The chemical problem at this site on the DUF5103 domain-containing protein from Akkermansia is one of mixed character. A helical stretch presents leucines and tyrosines, while the surrounding loops carry lysines, arginines and further nonpolar side chains. A binder has to cover greasy surface without stranding charges away from water. The structures below, and every gain, loss or tie, are computed rather than measured.

Target sequence: MKKIFRYLVLLASLSLHAVAWGDMADNGVECSVVMEKTEFDARAAFPDFKLVFTNKGEKTVRLFDDFYPLKDNGPNIFIKIFQKQTRGQKKEAAWYNPRYQIERGRFLNFIALKPGEKHEVLIKDAYLLMLYLKPFRRLINGENYELEVSFHDGYGDPGVRRKYVGRKDFSVVDQSPWR

Starting 68-residue minibinder: MSEELRKQIEEFLEKAKKSLEKIKEEYEGEEAEEKLLDLKPKIAEEFVSRFGKEALPFLADVIEEVES

The two are predicted to dock like this:
Amino acid sequence: MKKIFRYLVLLASLSLHAVAWGDMADNGVECSVVMEKTEFDARAAFPDFKLVFTNKGEKTVRLFDDFYPLKDNGPNIFIKIFQKQTRGQKKEAAWYNPRYQIERGRFLNFIALKPGEKHEVLIKDAYLLMLYLKPFRRLINGENYELEVSFHDGYGDPGVRRKYVGRKDFSVVDQSPWR
Amino acid sequence: MSEELRKQIEEFLEKAKKSLEKIKEEYEGEEAEEKLLDLKPKIAEEFVSRFGKEALPFLADVIEEVES
């Protein structure tokens, strides 16, 4: 009795496409972007997404946990969108920068992120990104993009400015039916 | 979409277009860009509140026209 067909079917069904990745900070914390929808019309609402911080290190990390809504030009979230080019090159298509800083004396919120723990932050109202982009909304039908989200934490580790970066690929598809 | 809703959207968009164009007429360079960055989210929030996210392509078309 040959069982080789079952193994071949199981092996053939394993296909991994890593369309999302994160950078690991020197404290062992990985930041990643999670999007449930990665194909959408550039003129429609940009989907909301999450930042996920995962402590892959061995020590508890204090993480700054204050996020403002995008409509208030959140003070520590920086966003870039790159158009992916042939041969793996990418060109910056757009960016969003916060325009103010947290006022001195403001109460600051933190979490303690233990080894192996995750912390999720929902970035709401992401449709606003299409209104902040420069040059304005030059996302092109049929093109592939990379969303880069940087969280700047100057408070969690006193005297240290940390930058956590998450990335996610998405595609612009023409779904032009007005509804 | 009802004719009444379409007219309300068109009226909103005309006012929004004029407001954005006024900034481009009165200001230049970085100052104009900063004022547009202040105004656009306010317009978008009100638009989405009244007409829903599904109507955003209409607003996007107007903003693209003004800023092209």
């Amino acid at each position: 009795m040959k069982k080789i067909f079952r193994y071949l079917v199981l092996l053939a069904s394993l296909s991994l496409h890593a369309v999302a990745w994160g950078d690991m900070a020197d404290n062992g914390v990985e930041c990643s972007v999670v999007m449930e929808k990665t194909e959408f019309d550039a003129r429609a609402a940009f989907p909301d997404f999450k930042l996920v911080f995962t402590n892959k290190g061995e020590k508890t990390v204090r993480l700054f946990d204050d996020f403002y809504p995008l409509k208030d030009n959140g003070p520590n979230i920086f966003i870039k969108i790159f158009q992916k080019q042939t041969r793996g090159q990418k060109k910056e298509a757009a960016w969003y920068n916060p325009r103010y800083q947290i006022e001195r004396g403001r109460f600051l919120n933190f979490i303690a992120l233990k080894p192996g723990e995750k912390h999720e932050v929902l970035i709401k109202d992401a449709y606003l990104l299409m209104l902040y982009l420069k040059p304005f909304r030059r996302l092109i039908n049929g093109e592939n993009y990379e969303l880069e989200v940087s969280f700047h934490d100057g408070y969690g580790d006193p005297g240290v400015r940390r930058k956590y970066v998450g990335r996610k690929d998405f595609s612009v598809v023409d779904q032009s039916p007005w509804r | 979409m009802s004719e009444e809703l379409r007219k309300q959207i068109e009226e909103f968009l005309e006012k929004a277009k004029k407001s954005l164009e006024k900034i481009k007429e009165e200001y230049e360079g970085e100052e104009a860009e900063e004022k547009l960055l202040d105004l656009k989210p306010k317009i978008a929030e009100e638009f989405v509140s009244r007409f829903g996210k599904e109507a955003l392509p209409f607003l996007a078309d107007v903003i693209e026209e003004v800023e092209s």

This starting design has no reliably predicted binding mode. All mutations are in the binder, and each mutant is compared with the parent sequence, meaning the best design up to that point.

With methionine in place of Glu34 and leucine in place of Ala60, the first mutant is expected to be a stronger binder, and it becomes the parent sequence. A defined complex appears, with Leu60 on binder helix 3 resting against target Met130. Met34 finds no lasting partner, so the added nonpolar bulk at 60 is the likelier cause, though neither mutation is tested alone.

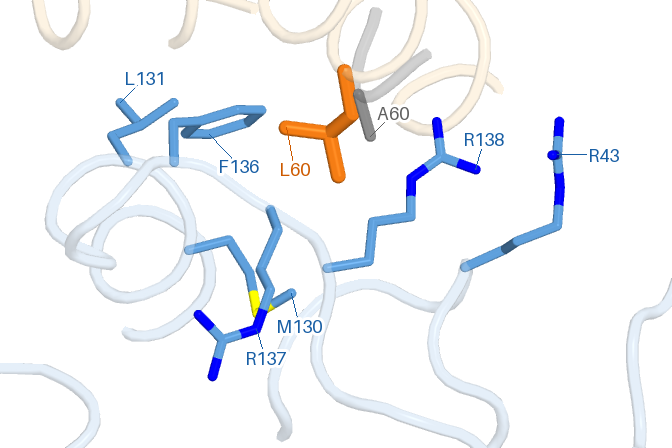
Leucine in place of Ala60 near target Met130, Leu131 and Phe136, with the old side chain gray, the new one orange and target residues blue. These views use one predicted model apiece and draw its polar contacts as dashes; a bond that most other predictions lack is treated as absent in the text.

Lysine in place of Glu33, leucine in place of Ala44 and serine in place of Asp61 give what is expected to be a much weaker binder, with no dependable docking. In the parent, Glu33 pairs with target Lys134, and Asp61 with target Arg43 and Arg138. Binder Ala44 just grazes the target helix, where leucine may not fit. Any of these could be responsible.

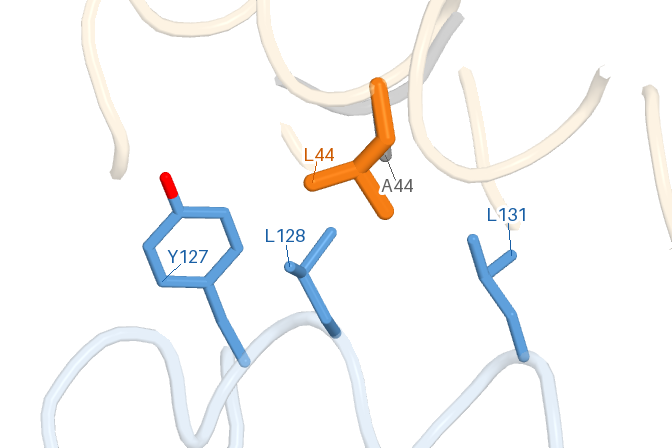
Leucine in place of binder Ala44, with target Tyr127, Leu128 and Leu131.

Next come lysine in place of Leu5 and lysine in place of Asp61, and weaker binding is expected. Position 5, on binder helix 1, stays clear of the target either way. Lys61 forfeits the salt bridges to target Arg43 and Arg138, which probably outweighs Leu60's new contact with target Leu131.

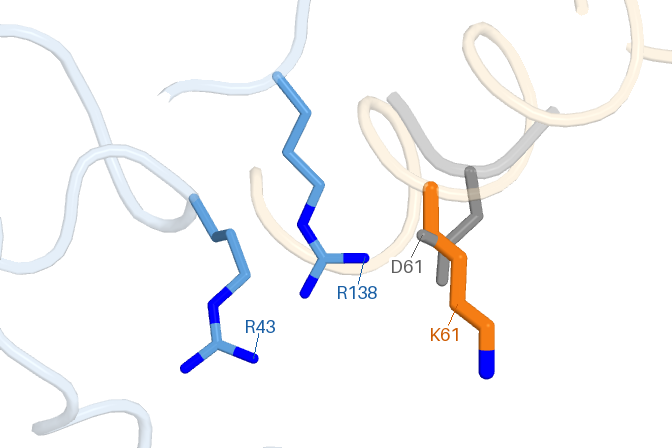
Lysine in place of Asp61, with target Arg43 and Arg138.

Lysine in place of Glu64, on its own, is expected to make a weaker binder. The glutamate lies against target Phe136, whereas the lysine makes no persistent contact, and Leu60 slips off target Met130. Positive charge is plausibly unwelcome so near the target's arginines.

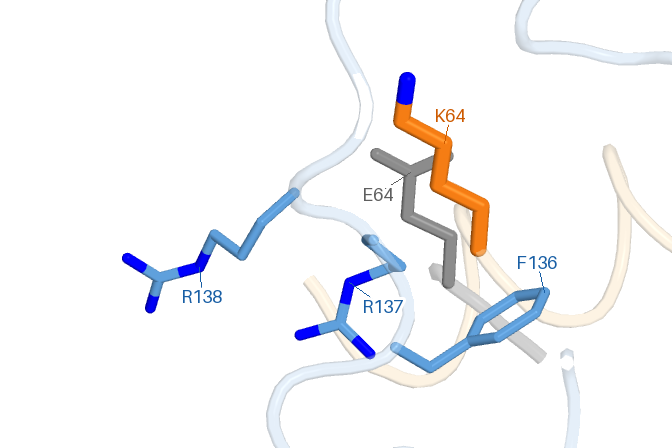
Lysine in place of Glu64, with target Phe136, Arg137 and Arg138.

A mutant with tryptophan in place of Glu45 and leucine in place of Lys53 is expected to bind about as well as the parent, and is not kept. Both new side chains preserve the old packing, Trp45 on target Lys71 and Leu53 on target Ala45 and Tyr127. The salt bridges to target Lys71 and Asp48 go, as does Asp61's to target Arg43. Better burial may offset these losses.

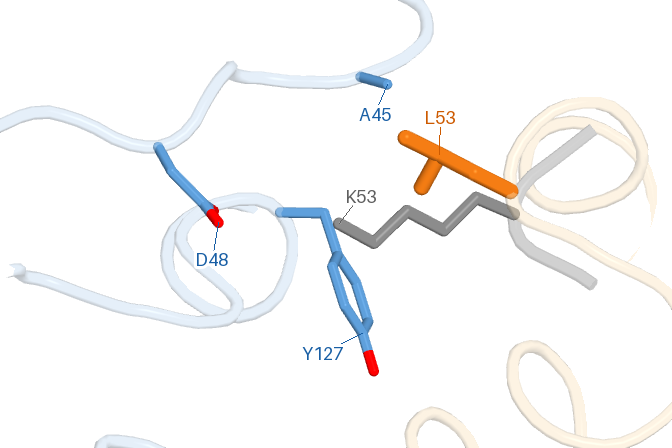
Leucine in place of Lys53, with target Ala45, Asp48 and Tyr127.

Combine valine in place of Leu37, arginine in place of Lys40 and tryptophan in place of Glu45, and the result is expected to be a much stronger binder. All three, on binder helix 2, enter the parent sequence. Val37 touches target Lys134 as well as Tyr132, and Trp45 lies on target Lys71. Lys40 hydrogen-bonds to the backbone of target Leu131; Arg40 also reaches that of Leu133 and packs against Leu131 and Phe136. Arginine's broad guanidinium group suits neighboring backbone carbonyls, but its share of the gain is not isolated.

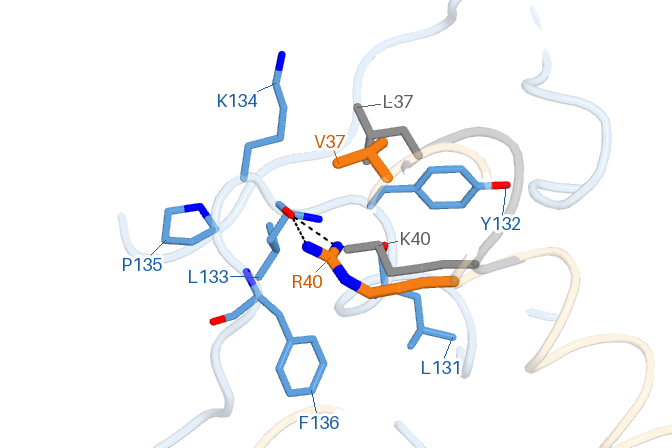
Arginine in place of Lys40 and valine in place of Leu37, with target residues Leu131 through Phe136.

Serine in place of Arg40, valine in place of Leu60 and leucine in place of Ile63 are expected to weaken binding greatly. No credible complex is predicted. The original residues all touch target Phe136, so that patch is disturbed from several sides, and serine is probably too short to replace arginine's backbone hydrogen bonds.

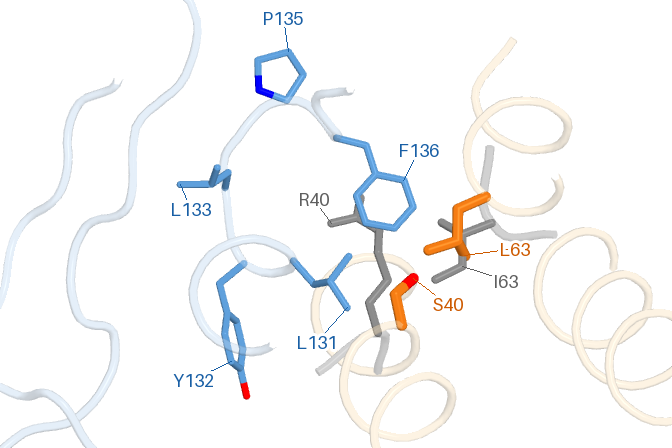
Serine in place of Arg40 and leucine in place of Ile63, with target Leu131, Leu133 and Phe136.

With methionine in place of Val48, leucine in place of Pro57 and asparagine in place of Asp61, a far weaker binder is expected, and its placement becomes uncertain. In the parent, Val48 meets target Tyr127, Pro57 meets target Arg43, and Asp61 pairs with target Arg138. Crowding by the larger side chains and loss of the charge are both plausible causes.

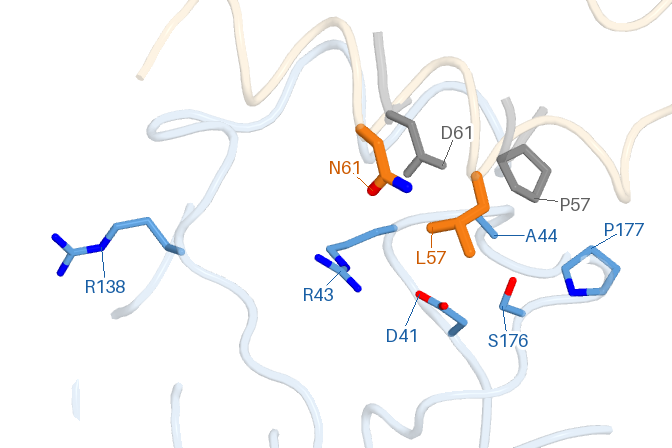
Leucine in place of Pro57 and asparagine in place of Asp61, with target Arg43 and Arg138.

The single mutation of glutamate in place of Leu56 is expected to give a much weaker binder. Leucine covers target Ala45 and Tyr127, while glutamate retains only the tyrosine. The likely cost is stripping water from a carboxylate that gains no charged partner.

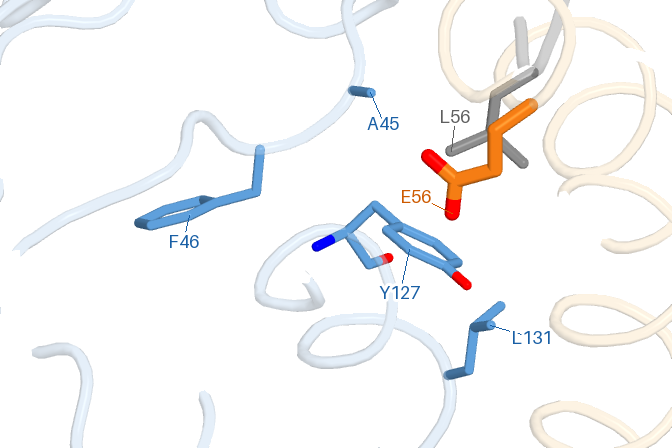
Glutamate in place of Leu56, with target Ala45, Phe46, Tyr127 and Leu131.

Leucine in place of Lys53, now alone, is expected to make a stronger binder and is carried forward. It gives up lysine's salt bridge to target Asp48 and hydrogen bond to the backbone of target Lys124, but packs on target Ala45 as well as Tyr127. Elsewhere, Trp45 reaches target Asp125, Asp61 regains target Arg43, and Glu64 moves from target Phe136 to Arg138. Nonpolar fit seems to count for more here than polar links, although the earlier tie suggests that the benefit depends on the surrounding sequence.

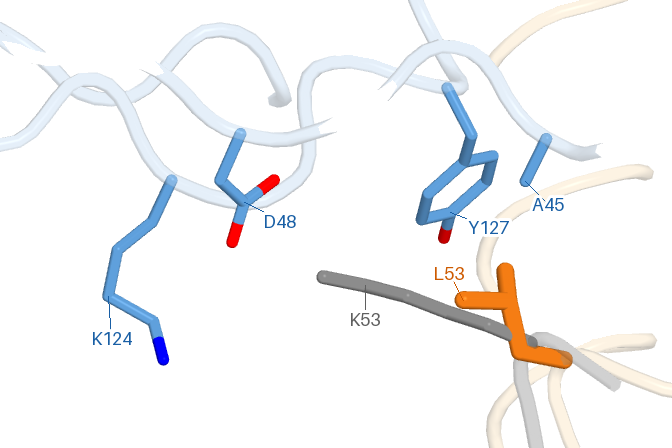
Leucine in place of Lys53, with target Ala45, Asp48, Lys124 and Tyr127.

Put arginine in place of Leu53 and a much weaker binder is expected. The polar links to target Asp48 and Lys124 return, but packing on target Tyr127 disappears, and Leu60 loses target Leu131. An extra salt bridge apparently cannot pay for a looser hydrophobic interface.

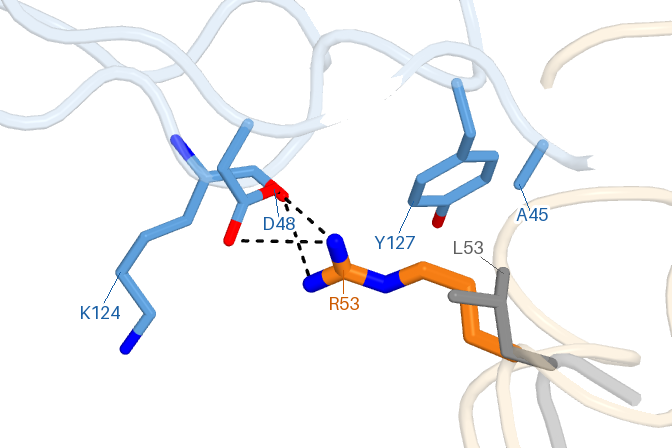
Arginine in place of Leu53, with target Ala45, Asp48, Lys124 and Tyr127.

Glutamine in place of Val37, glutamine in place of Asp38 and valine in place of Ile63 are together expected to bind far more weakly. Gln37 keeps its packing and adds a hydrogen bond to the backbone of target Tyr132, and Val63 still touches target Phe136. However, Gln38 loses the salt bridge to target Arg99 and only brushes target Asn73, while Asp61 lets go of target Arg43. The lost charge pairs are reasonable suspects.

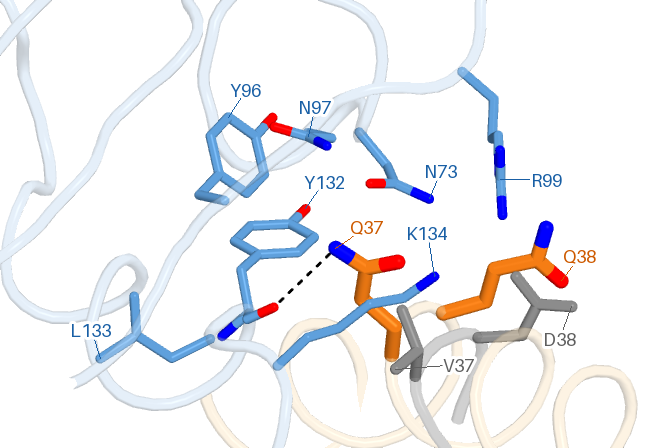
Glutamine in place of both Val37 and Asp38, with target Asn73, Arg99, Tyr132 and Lys134.

The mutant carrying alanine in place of Pro41 and lysine in place of Asp61 is expected to be a much weaker binder, with no trustworthy binding mode. Pro41's ring sits against target Leu131 and Tyr132, and alanine offers less surface. Lys61 again puts positive charge by the target's arginines, so the proline's own importance is unresolved.

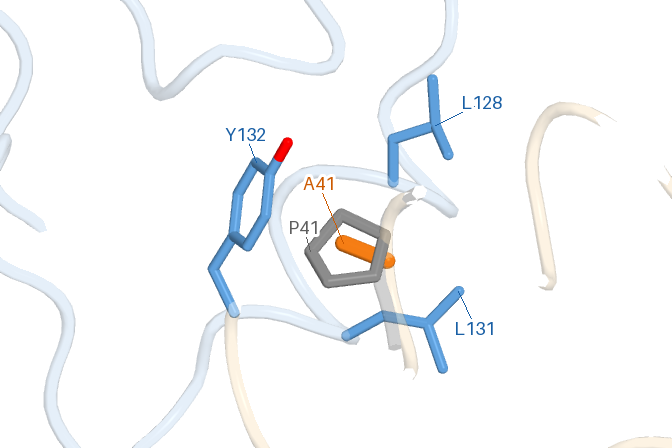
Alanine in place of Pro41, with target Leu128, Leu131 and Tyr132.

For isoleucine in place of Ala44, methionine in place of Leu56 and leucine in place of Glu67, much weaker binding is expected, and docking is unreliable. Glu67 only skims target Phe136, but binder Ala44 packs against target Leu131, and Leu56 against target Ala45 and Tyr127. Both mutants that enlarge position 44 lose a defined complex, which suggests tight space without proving it.

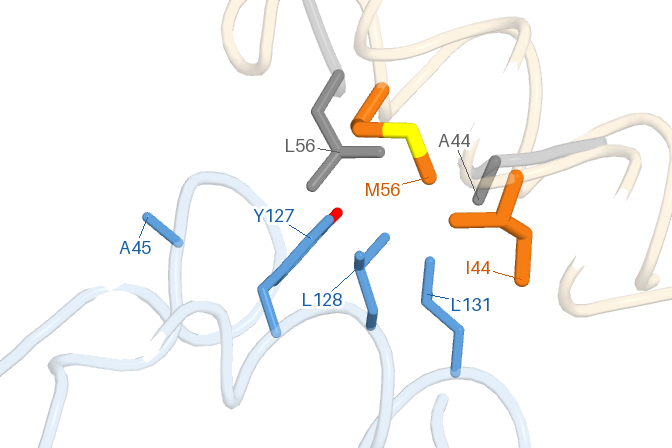
Isoleucine in place of binder Ala44 and methionine in place of Leu56, with target Ala45, Tyr127, Leu128 and Leu131.

Lysine in place of Leu56 is expected to be a far weaker binder too, and the model cannot settle on a complex. Since either charge does harm here, the surface formed by target Ala45 and Tyr127 most likely needs a nonpolar partner.

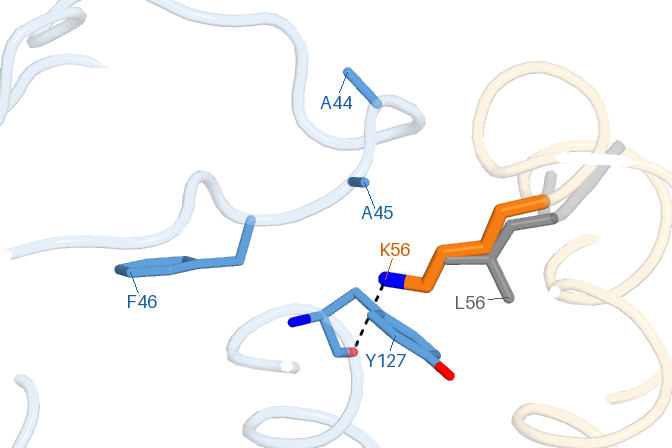
Lysine in place of Leu56, with target Ala44, Ala45, Phe46 and Tyr127.

With lysine in place of Arg40, valine in place of Trp45 and phenylalanine in place of Leu60, expected binding falls sharply. Lys40 keeps target Leu131 but loses Leu133 and Phe136. Val45 touches target Leu128 instead of Lys71 and Asp125. Phe60 trades target Phe136 and Arg138 for Met130, and Glu30's salt bridge to target Lys134 breaks. Weaker hold on the loop around Phe136 may explain the drop.

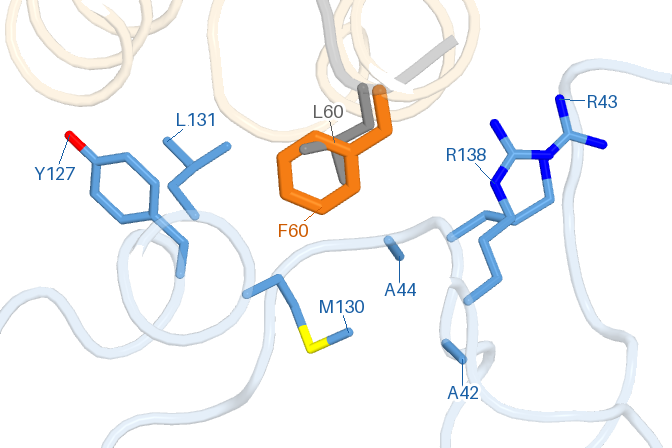
Phenylalanine in place of Leu60, with target Arg43, Tyr127, Met130, Leu131 and Arg138.

Lysine in place of Arg40, valine in place of Trp45 and lysine in place of Leu53 yield what is expected to be a much weaker binder. The binder shifts, leaving Lys40 without its backbone hydrogen bonds and close to the like charge of target Arg137. Val45 moves to target Leu128, and contacts with target Lys134 fall away. New salt bridges, from Lys53 to target Asp48 and Glu67 to target Arg137, evidently do not compensate.

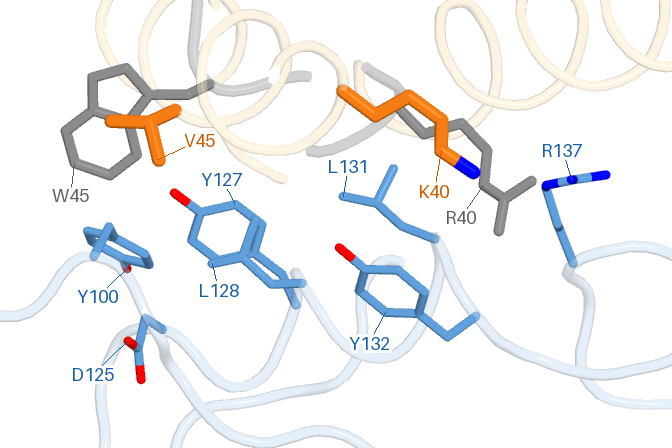
Lysine in place of Arg40 and valine in place of Trp45, with target Asp125, Leu128, Leu131 and Arg137.

The best design overall carries Met34, Val37, Arg40, Trp45, Leu53 and Leu60. It has a confidently modelled interface and is expected to be a much stronger binder than the starting design.

Final sequence: MSEELRKQIEEFLEKAKKSLEKIKEEYEGEEAEMKLVDLRPKIAWEFVSRFGLEALPFLLDVIEEVES

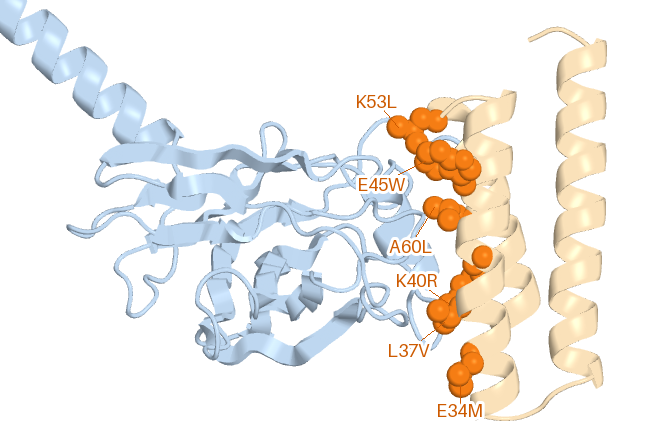
The whole final complex, with the target pale blue, the binder pale orange and side chains that differ from the start as orange spheres.

The predictions favor a close-fitting nonpolar center on binder helices 2 and 3. The clearest evidence is for leucines at 53 and 56, covering target Ala45 and Tyr127. Support elsewhere comes mostly from combined mutations: compact Val37, Pro41, Ala44 and Val48 along the target helix, Leu60 and Ile63 by target Phe136, Trp45 on target Lys71, and Arg40 bonding to the backbone of target Leu131 and Leu133.

Around that center, they favor acidic binder residues: Glu30 for target Lys134, Asp38 for target Arg99, Asp61 for target Arg43 and Arg138, and Glu64 for target Arg138. They argue against charge at 53 or 56, lysine at 61 or 64 and, less firmly, extra bulk at 44 or a shorter side chain at 40.